A lysine on one helix of the target sits among three light-chain side chains of the starting antibody: an asparagine and two aspartates. The target is a transcription regulator AsnC/Lrp ligand binding domain-containing protein from an Actinomycetota bacterium, possibly a single domain of it.

Target sequence: MKAYILINAGLGIVSDVLDDLRKIDEIKSANSTIGPYDIIALIESSDLSSLGNTIVQKIQKVPGVSKTLTCMIIE

Starting antibody Fv: VH: QITLKESGPTLVKPTQTLTLTCTVSGFSLTEYAVHWIRQPPGKALEWLGVIYPRSSKQYNAAFMSRLTITKDNSKNQVVLTMNNMDPVDTATYYCARAALMGNTFDYWGQGTLVTVSS VL: DIQMTQSPSSLSASVGDRVTITCKASQDVKNDVAWYQQKPGKAPKLLIYDASTRFTGVPDRFSGSGYGTDFTFTISSLQPEDIATYFCQQALRTPLTFGQGTKLEIK

This is the structural model for those sequences.
């Protein structure tokens, strides 16, 4: 299953946050964006439990990440 | 073999600028973030700020107006500059390495006591 | 800012005793809590990270637990060399914040 994770980071640290996000195996891509969120990541996991663990235990723990929003991909 | 060591003055007068240098060994400043943390005598540790591998920074808002953190990756040095020192800034100042992809501190310098007094 | 409130502030126990120290976060910090040991005149040493994972080389008598806002650090059988100040840290969000510390003494 796949999701987009919308990520806010601290002002001026997005490049360092991206580097750390891209080290996470479940993250298939991560890019900085212009808009209400600083980064959009595409994640892929085998099941909902693994997806939740990736968000809480990996993405949300990356230094500089302040807020995340999960958008499950249905199509 | 991972080490951090703080160096600089141990006595500073009020209003003067403090400059401390953290010299690191056994790891690269291009891979690990380094933080500055202080401990006033008999009090809790206070986080001051961080410099990340790509040289981006975050500061504690309480110190932001007078705090600067810089580094030189080739010299293995991280530099703390704090303006307008006051007696309440008397503390042991530490530099510490953050664990990869985290904000926990796996290695600390020995610390340096900075006394601010007339 | 997230405050870490630690209790007790000091503790006296005998060798072999089970020692428990607690830390409360003012906001949800998930499992992003570390515990440190600091001996007088020395830098802190990392003991526990991610609430319950022992750092490399840390003896098994040291453990931690908790999630969200309530965290516990335990020494299962106190040894003479464990005399130190212990403190928690939340590692989730800047400014990173520390508990006030618990001074542990041997009776």
């Amino acid at each position: 299953m796949k999701a987009y994770i919308l990520i806010n980071a601290g002002l001026g640290i997005v490049s360092d946050v991206l580097d750390d996000l891209r080290k996470i195996d479940e993250i298939k891509s991560a890019n900085s964006t212009i808009g209400p969120y600083d980064i959009i990541a595409l994640i892929e996991s085998s099941d909902l439990s693994s997806l939740g663990n990736t968000i809480v235990q990996k993405i949300q723990k990356v230094p500089g990440v302040s807020k995340t929003l999960t958008c499950m991909i249905i199509e | 073999q991972i080490t951090l060591k703080e160096s600089g003055p141990t006595l500073v007068k009020p209003t003067q600028t403090l400059t401390l240098t953290c010299t690191v060994s056994g790891f690269s400043l291009t891979e690990y973030a380094v933080h500055w943390i202080r401990q006033p005598p008999g009090k809790a540790l206070e986080w001051l700020g961080v410099i990340y591998p790509r040289s981006s920074k975050q500061y504690n808002a309480a110190f932001m107006s007078r705090l600067t953190i810089t580094k030189d990756n080739s010299k293995n040095q991280v530099v703390l500059t704090m303006n307008n020192m006051d007696p309440v800034d008397t503390a042991t100042y530490y530099c510490a390495r953050a664990a990869l992809m985290g904000n926990t501190f796996d290695y600390w310098g020995q610390g340096t006591l900075v006394t601010v007094s007339s | 800012d997230i405050q870490m409130t630690q209790s007790p502030s000091s503790l006296s126990a005998s060798v072999g005793d089970r020692v428990t120290i607690t830390c409360k976060a003012s906001q949800d910090v998930k499992n992003d809590v570390a515990w440190y040991q600091q001996k007088p005149g020395k830098a802190p040493k990392l003991l526990i990270y991610d609430a319950s994972t022992r750092f490399t080389g840390v003896p098994d008598r040291f453990s931690g637990s908790g999630y969200g806002t309530d965290f516990t650090f335990t020494i299962s059988s106190l040894q003479p060399e464990d005399i130190a100040t212990y403190f928690c840290q939340q590692a989730l969000r800047t400014p990173l914040t520390f508990g006030q510390g618990t001074k542990l003494e041997i009776k």

Numbering is sequential along each chain. Antibody residues are marked heavy or light, and all others belong to the target. The light chain covers that lysine, K61, along with V56, Q57 and Q60, while the heavy chain covers I13, P63 and a helix bearing D16, D19 and D20. Every structure and every change in binding here is calculated, not measured. Each candidate is built on and compared with the template, the best design so far.

What does heavy Y52W/G102Y do to the starting design?

Prediction: The pair is computed to be neutral, and the template stays. In CDR-H2, heavy W52 keeps the tyrosine's packing against I13, D16 and P63 and also reaches V17. In CDR-H3, heavy Y102 only grazes P63, where glycine grazed K61 and P63. Heavy S56 adds a hydrogen bond to the G12 backbone, but the extra contacts bring no net gain.

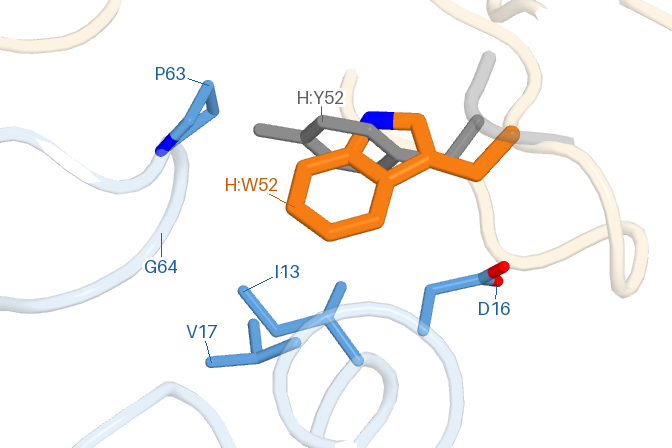
Heavy Y52W is shown with the old side chain gray, the new one orange, and target I13, D16, V17 and P63 blue. The close-ups each come from a single predicted structure, whose polar contacts are dashed; the text counts only contacts that most of the models share.

Does removing a hydroxyl with heavy Y52F matter?

Prediction: Computed binding is about the same, so the tyrosine stays. Phenylalanine also rests against I13, D16 and P63, which suggests that the ring does the work.

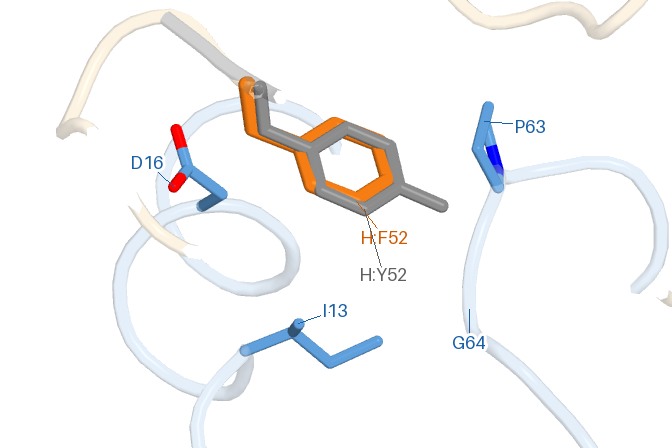
Heavy Y52F is shown beside target I13, D16, P63 and G64.

How does heavy F105L, at the base of CDR-H3, fare?

Prediction: The calculation disfavors it, and it is dropped. The phenylalanine has no lasting contact with the target, and the leucine candidate cannot be placed reliably, so contacts do not explain the loss.

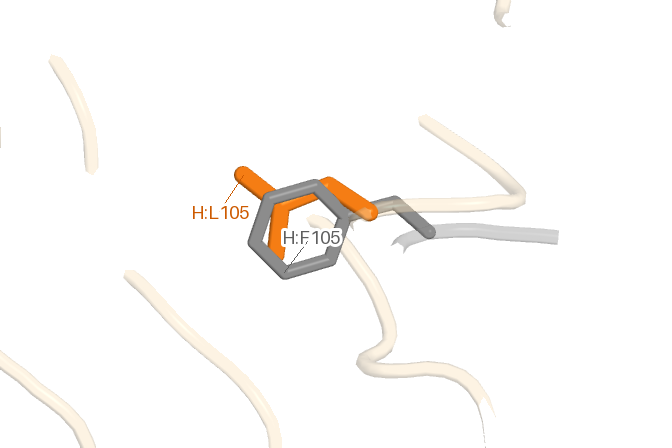
Heavy F105L is shown with no target residue near enough to draw.

What if light N31V/D50I puts hydrophobic side chains beside K61?

Prediction: This candidate is predicted to bind far more weakly and is set aside. In the template, light N31 of CDR-L1 hydrogen-bonds to Q57 and K61, and light D50 of CDR-L2 forms a salt bridge with K61. The new binding mode is uncertain, but neither replacement side chain can make those bonds, so the lysine probably loses polar partners.

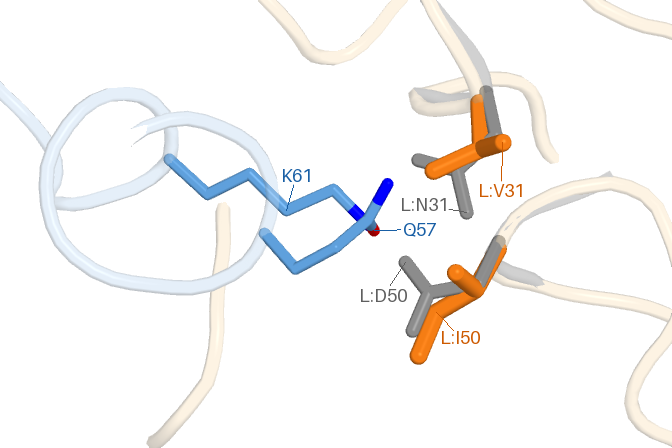
Light N31V/D50I is laid onto the template's pose near target Q57 and K61.

What follows from light D50W alone?

Prediction: It is computed to be strongly unfavorable, and the aspartate stays. No dependable pose emerges. Tryptophan cannot replace the salt bridge to K61, so lost charge pairing is a likely cause, though bulk may contribute.

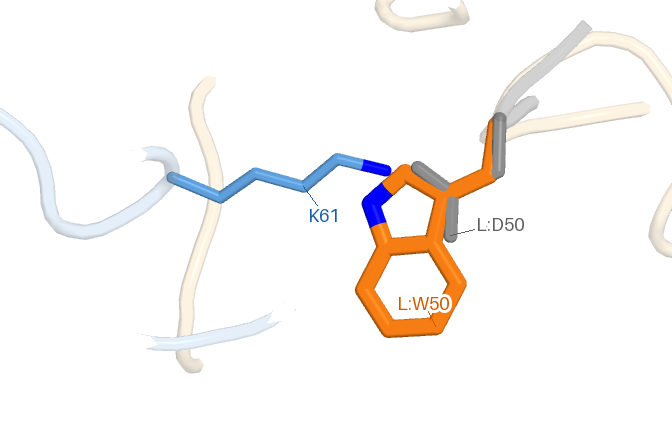
Light D50W is shown beside target K61.

How does CDR-H3 respond to heavy G102S?

Prediction: The calculation strongly favors this candidate, which becomes the template. Glycine brushes K61 and P63, and serine brushes only P63, so the contacts do not account for the gain. Serine allows fewer backbone conformations and might steady the loop, although tyrosine here, paired with heavy Y52W, brings no such benefit.

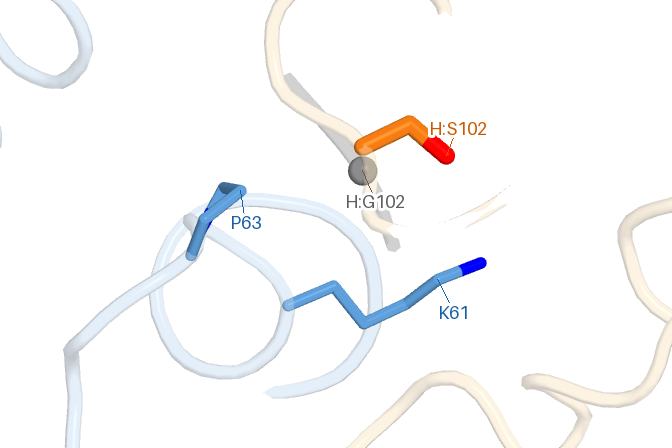
Heavy G102S is shown near target K61 and P63.

What about the neighboring edit, heavy M101F?

Prediction: It is predicted to be highly deleterious, and methionine is retained. Both side chains lie against D20 and K23, while elsewhere light K30 loses its packing with Q60. A flexible chain may fit between these charged residues better than a rigid ring, but the contacts say little about why the loss is so large.

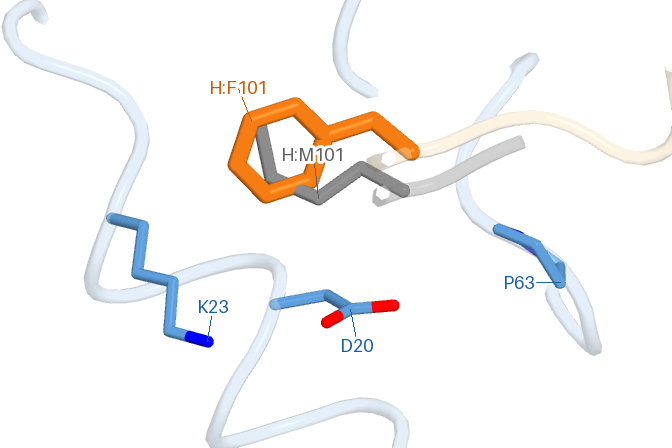
Heavy M101F is shown with target D20, K23 and P63.

What is the effect of light D32Y in CDR-L1?

Prediction: Much weaker binding is predicted, and the template is unchanged. Light D32 sits against K61, whereas the tyrosine candidate has no trustworthy pose. A small acidic group plausibly suits the lysine better than a large neutral ring.

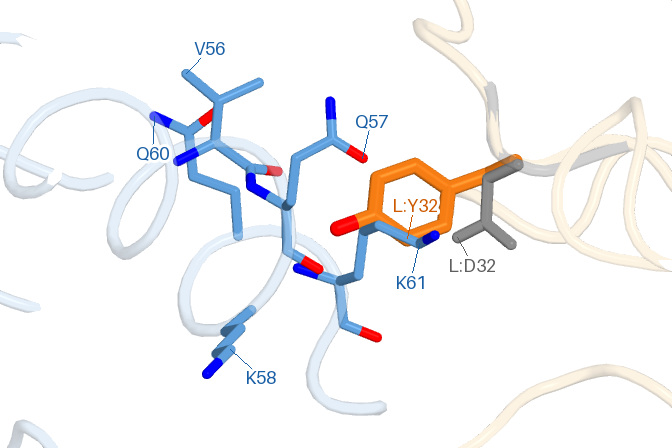
Light D32Y is laid onto the template's pose near target V56, Q57, Q60 and K61.

How does light N31V behave by itself?

Prediction: It is computed to be unfavorable and is not kept. Valine gives up the hydrogen bonds to Q57 and K61 and merely skims Q57, while light K30 loses its packing with Q60. Light D32 gains a salt bridge to K61, apparently too little to compensate.

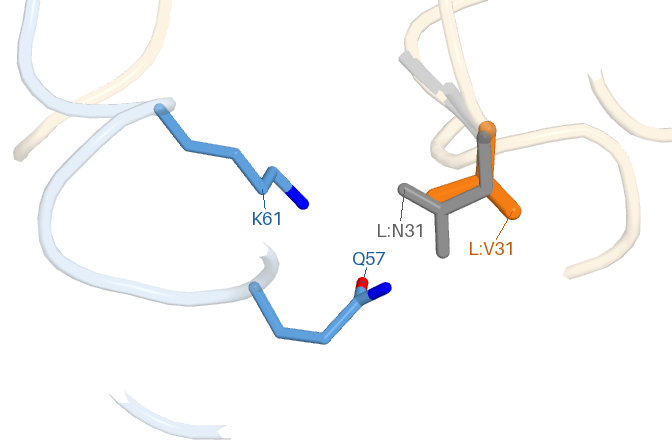
Light N31V is shown beside target Q57 and K61.

And a charge at that position, light N31E?

Prediction: The calculation disfavors it, so asparagine stays. Light E31 and light D32 both form salt bridges with K61, but the hydrogen bond to Q57 disappears. Linking Q57 and K61 seems more useful than adding another acid around the lysine.

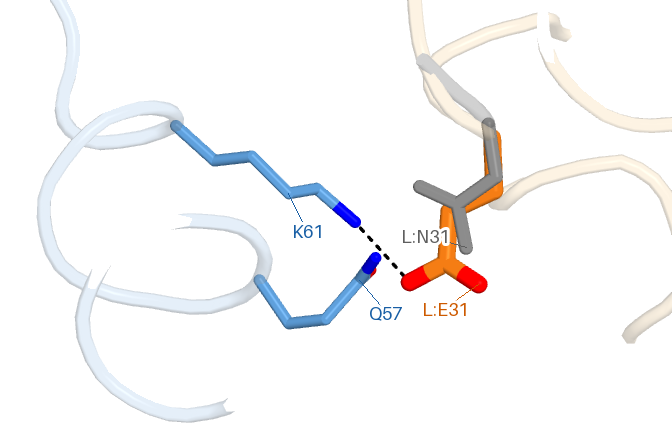
Light N31E is shown with target Q57 and K61.

What happens when heavy S56G removes a CDR-H2 side chain?

Prediction: The candidate is predicted to bind more tightly and becomes the template. Serine leans on I13 and hydrogen-bonds to D16; glycine gives up that packing and bonds to D16 through its backbone. Elsewhere, heavy M101 reaches I24, light Y67 hydrogen-bonds to Q57, and light R93 bonds to the V65 backbone. Glycine may let the whole Fv settle differently.

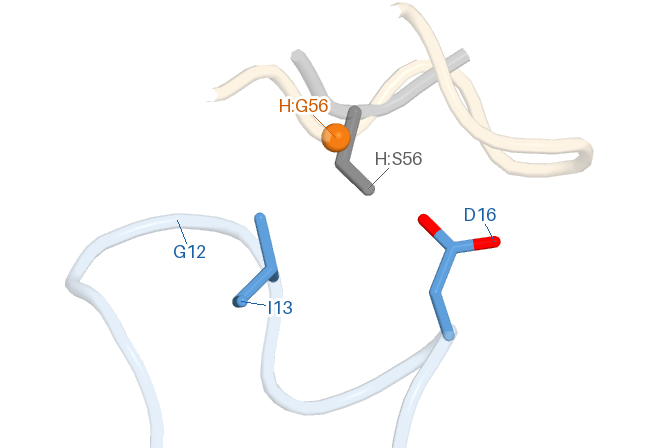
Heavy S56G is shown near target G12, I13 and D16.

With that glycine nearby, what does heavy Y52F do?

Prediction: It is again predicted to be neutral and is not adopted. Packing with I13, D16 and P63 persists, so the hydroxyl appears dispensable in both settings.

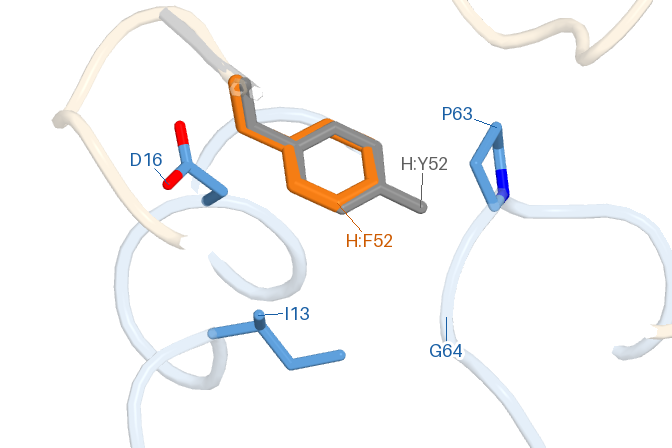
Heavy Y52F is shown among target I13, D16, P63 and G64.

How does heavy P53R combine with light R93S?

Prediction: Together they are computed to be unfavorable, and neither is kept. Proline scarcely meets D16, whereas heavy R53 bonds to it through the backbone and forms a salt bridge with D20, but also approaches the positive K23. In CDR-L3, light S93 loses arginine's hydrogen bonds to the Q60 and V65 backbone. Packing also lapses between heavy M101 and I24 and between light L92 and K61. Either edit could be responsible.

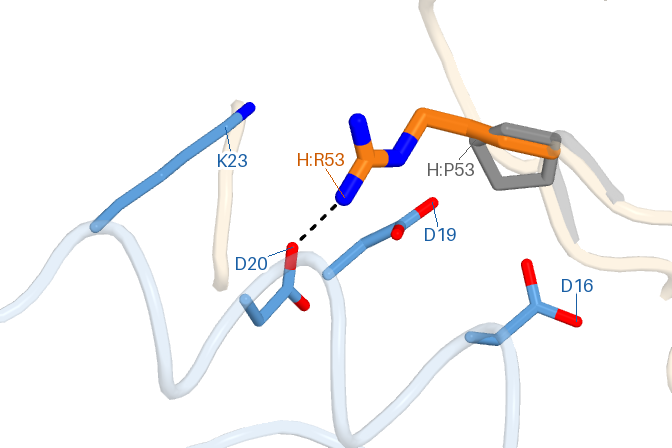
Heavy P53R is shown with target D16, D19, D20 and K23.

What comes of pairing heavy F105L with light K30I?

Prediction: The pair is predicted to be beneficial, and both edits enter the template. Heavy L105, like the phenylalanine, makes no stable target contact. In CDR-L1, light I30 keeps lysine's packing against V56 but gives up its packing and hydrogen bond with Q60. Heavy M101 leaves I24, and light Y67 loses its bond to Q57. Isoleucine may suit the nonpolar V56 while removing a positive charge near K61. However, neither edit is tested alone on this template, so the credit stays with the pair.

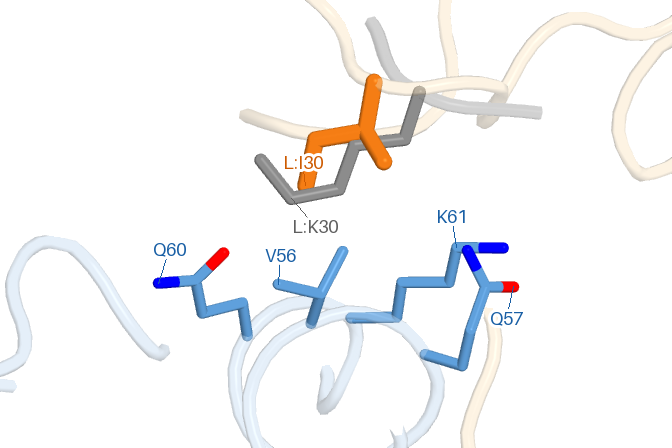
Light K30I is shown beside target V56, Q57, Q60 and K61.

Where does heavy P53D with light I30N stand?

Prediction: The calculation strongly disfavors it, and the template holds. Heavy D53 replaces a glancing contact with a negative charge close to D16 and D19. Light N30 still meets V56, now with a polar group. Heavy M101 regains I24, but light L92 leaves K61. Repulsion and a poorer hydrophobic match are both plausible and cannot be separated here.

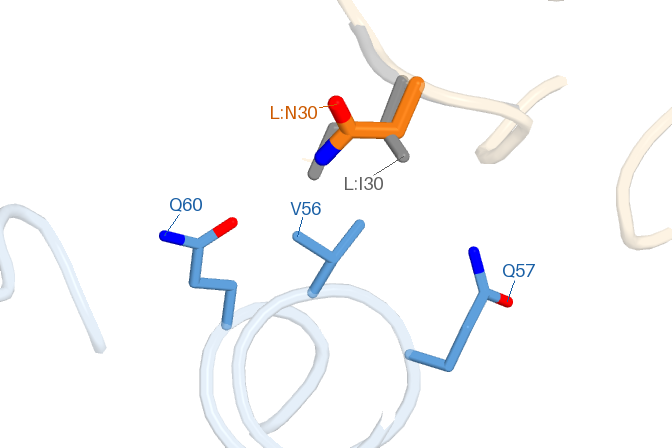
Light I30N is shown near target V56, Q57 and Q60.

What does a larger hydrophobic residue do in light I30W?

Prediction: Weaker binding is predicted, so isoleucine remains. Tryptophan trades V56 for Q57, Q60 and K61. Light Y67 recovers its bond to Q57, but light D50 loses its salt bridge, suggesting that the ring disturbs the arrangement around K61.

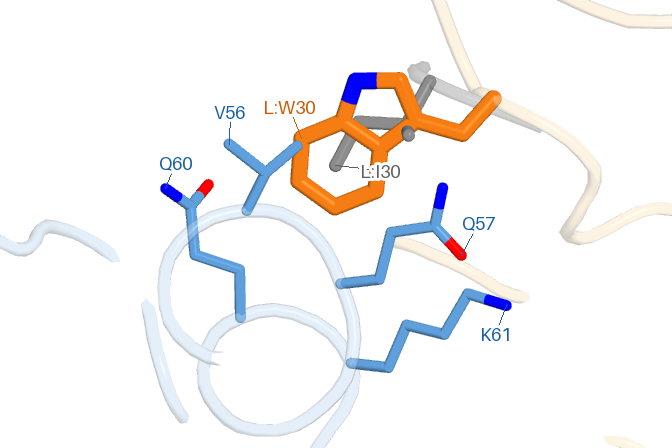
Light I30W is shown with target V56, Q57, Q60 and K61.

How does heavy K57S with light N31S compare?

Prediction: The pair is predicted to be deleterious and is dropped. Heavy position 57 in CDR-H2 hardly reaches I13 with either residue. Light S31 keeps the hydrogen bond to K61 but loses the one to Q57, while heavy M101 gains packing with I24 and light I30 with K61. The missing bond fits the other results at light position 31, though the heavy edit may contribute.

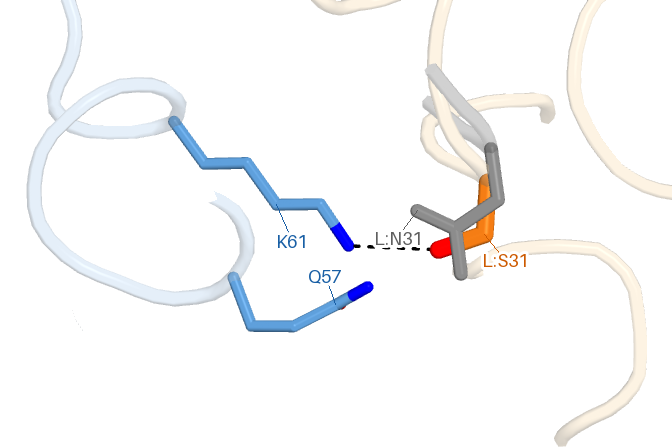
Light N31S is shown beside target Q57 and K61.

The best design overall carries heavy S56G/G102S/F105L and light K30I. It is predicted to bind far more tightly than the start, with a confidently modelled interface.

Final sequence: VH: QITLKESGPTLVKPTQTLTLTCTVSGFSLTEYAVHWIRQPPGKALEWLGVIYPRSGKQYNAAFMSRLTITKDNSKNQVVLTMNNMDPVDTATYYCARAALMSNTLDYWGQGTLVTVSS VL: DIQMTQSPSSLSASVGDRVTITCKASQDVINDVAWYQQKPGKAPKLLIYDASTRFTGVPDRFSGSGYGTDFTFTISSLQPEDIATYFCQQALRTPLTFGQGTKLEIK

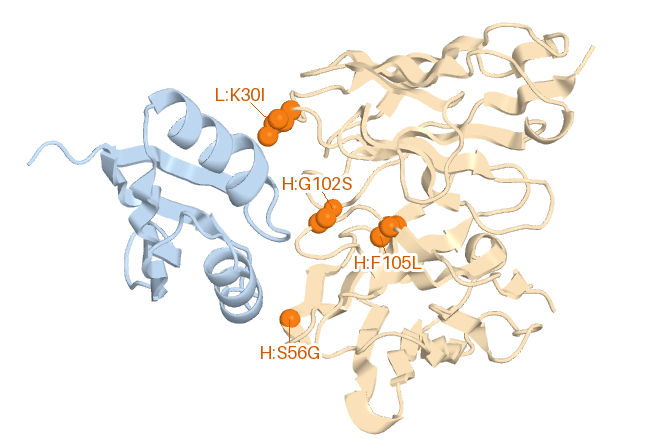
The final complex is shown with the target pale blue, the antibody pale orange, and side chains that differ from the start as orange spheres.

Against this target, the predictions favor a largely polar surround for K61: light D50 for the salt bridge, light D32 alongside, and light N31 linking the lysine to Q57, with light L92 adding packing. Beside V56 they lean toward a medium-sized hydrophobic residue at light position 30, whose gain is seen only together with heavy F105L.

On the heavy chain, they accept tyrosine or phenylalanine at position 52, over I13, D16 and P63. They favor heavy G56 with its backbone bond to D16, flexible heavy M101 against D20 and K23, and heavy S102 despite its minimal contact. Heavy R54 pairs with D19, heavy Q58 covers I13 and heavy N103 covers P63, though no candidate varies them.

The predictions argue against large rings at light positions 30, 32 and 50 or heavy position 101, and against giving up the bond from light N31 to Q57. More tentatively, they argue against either charge at heavy position 53, which faces a helix carrying both aspartates and K23.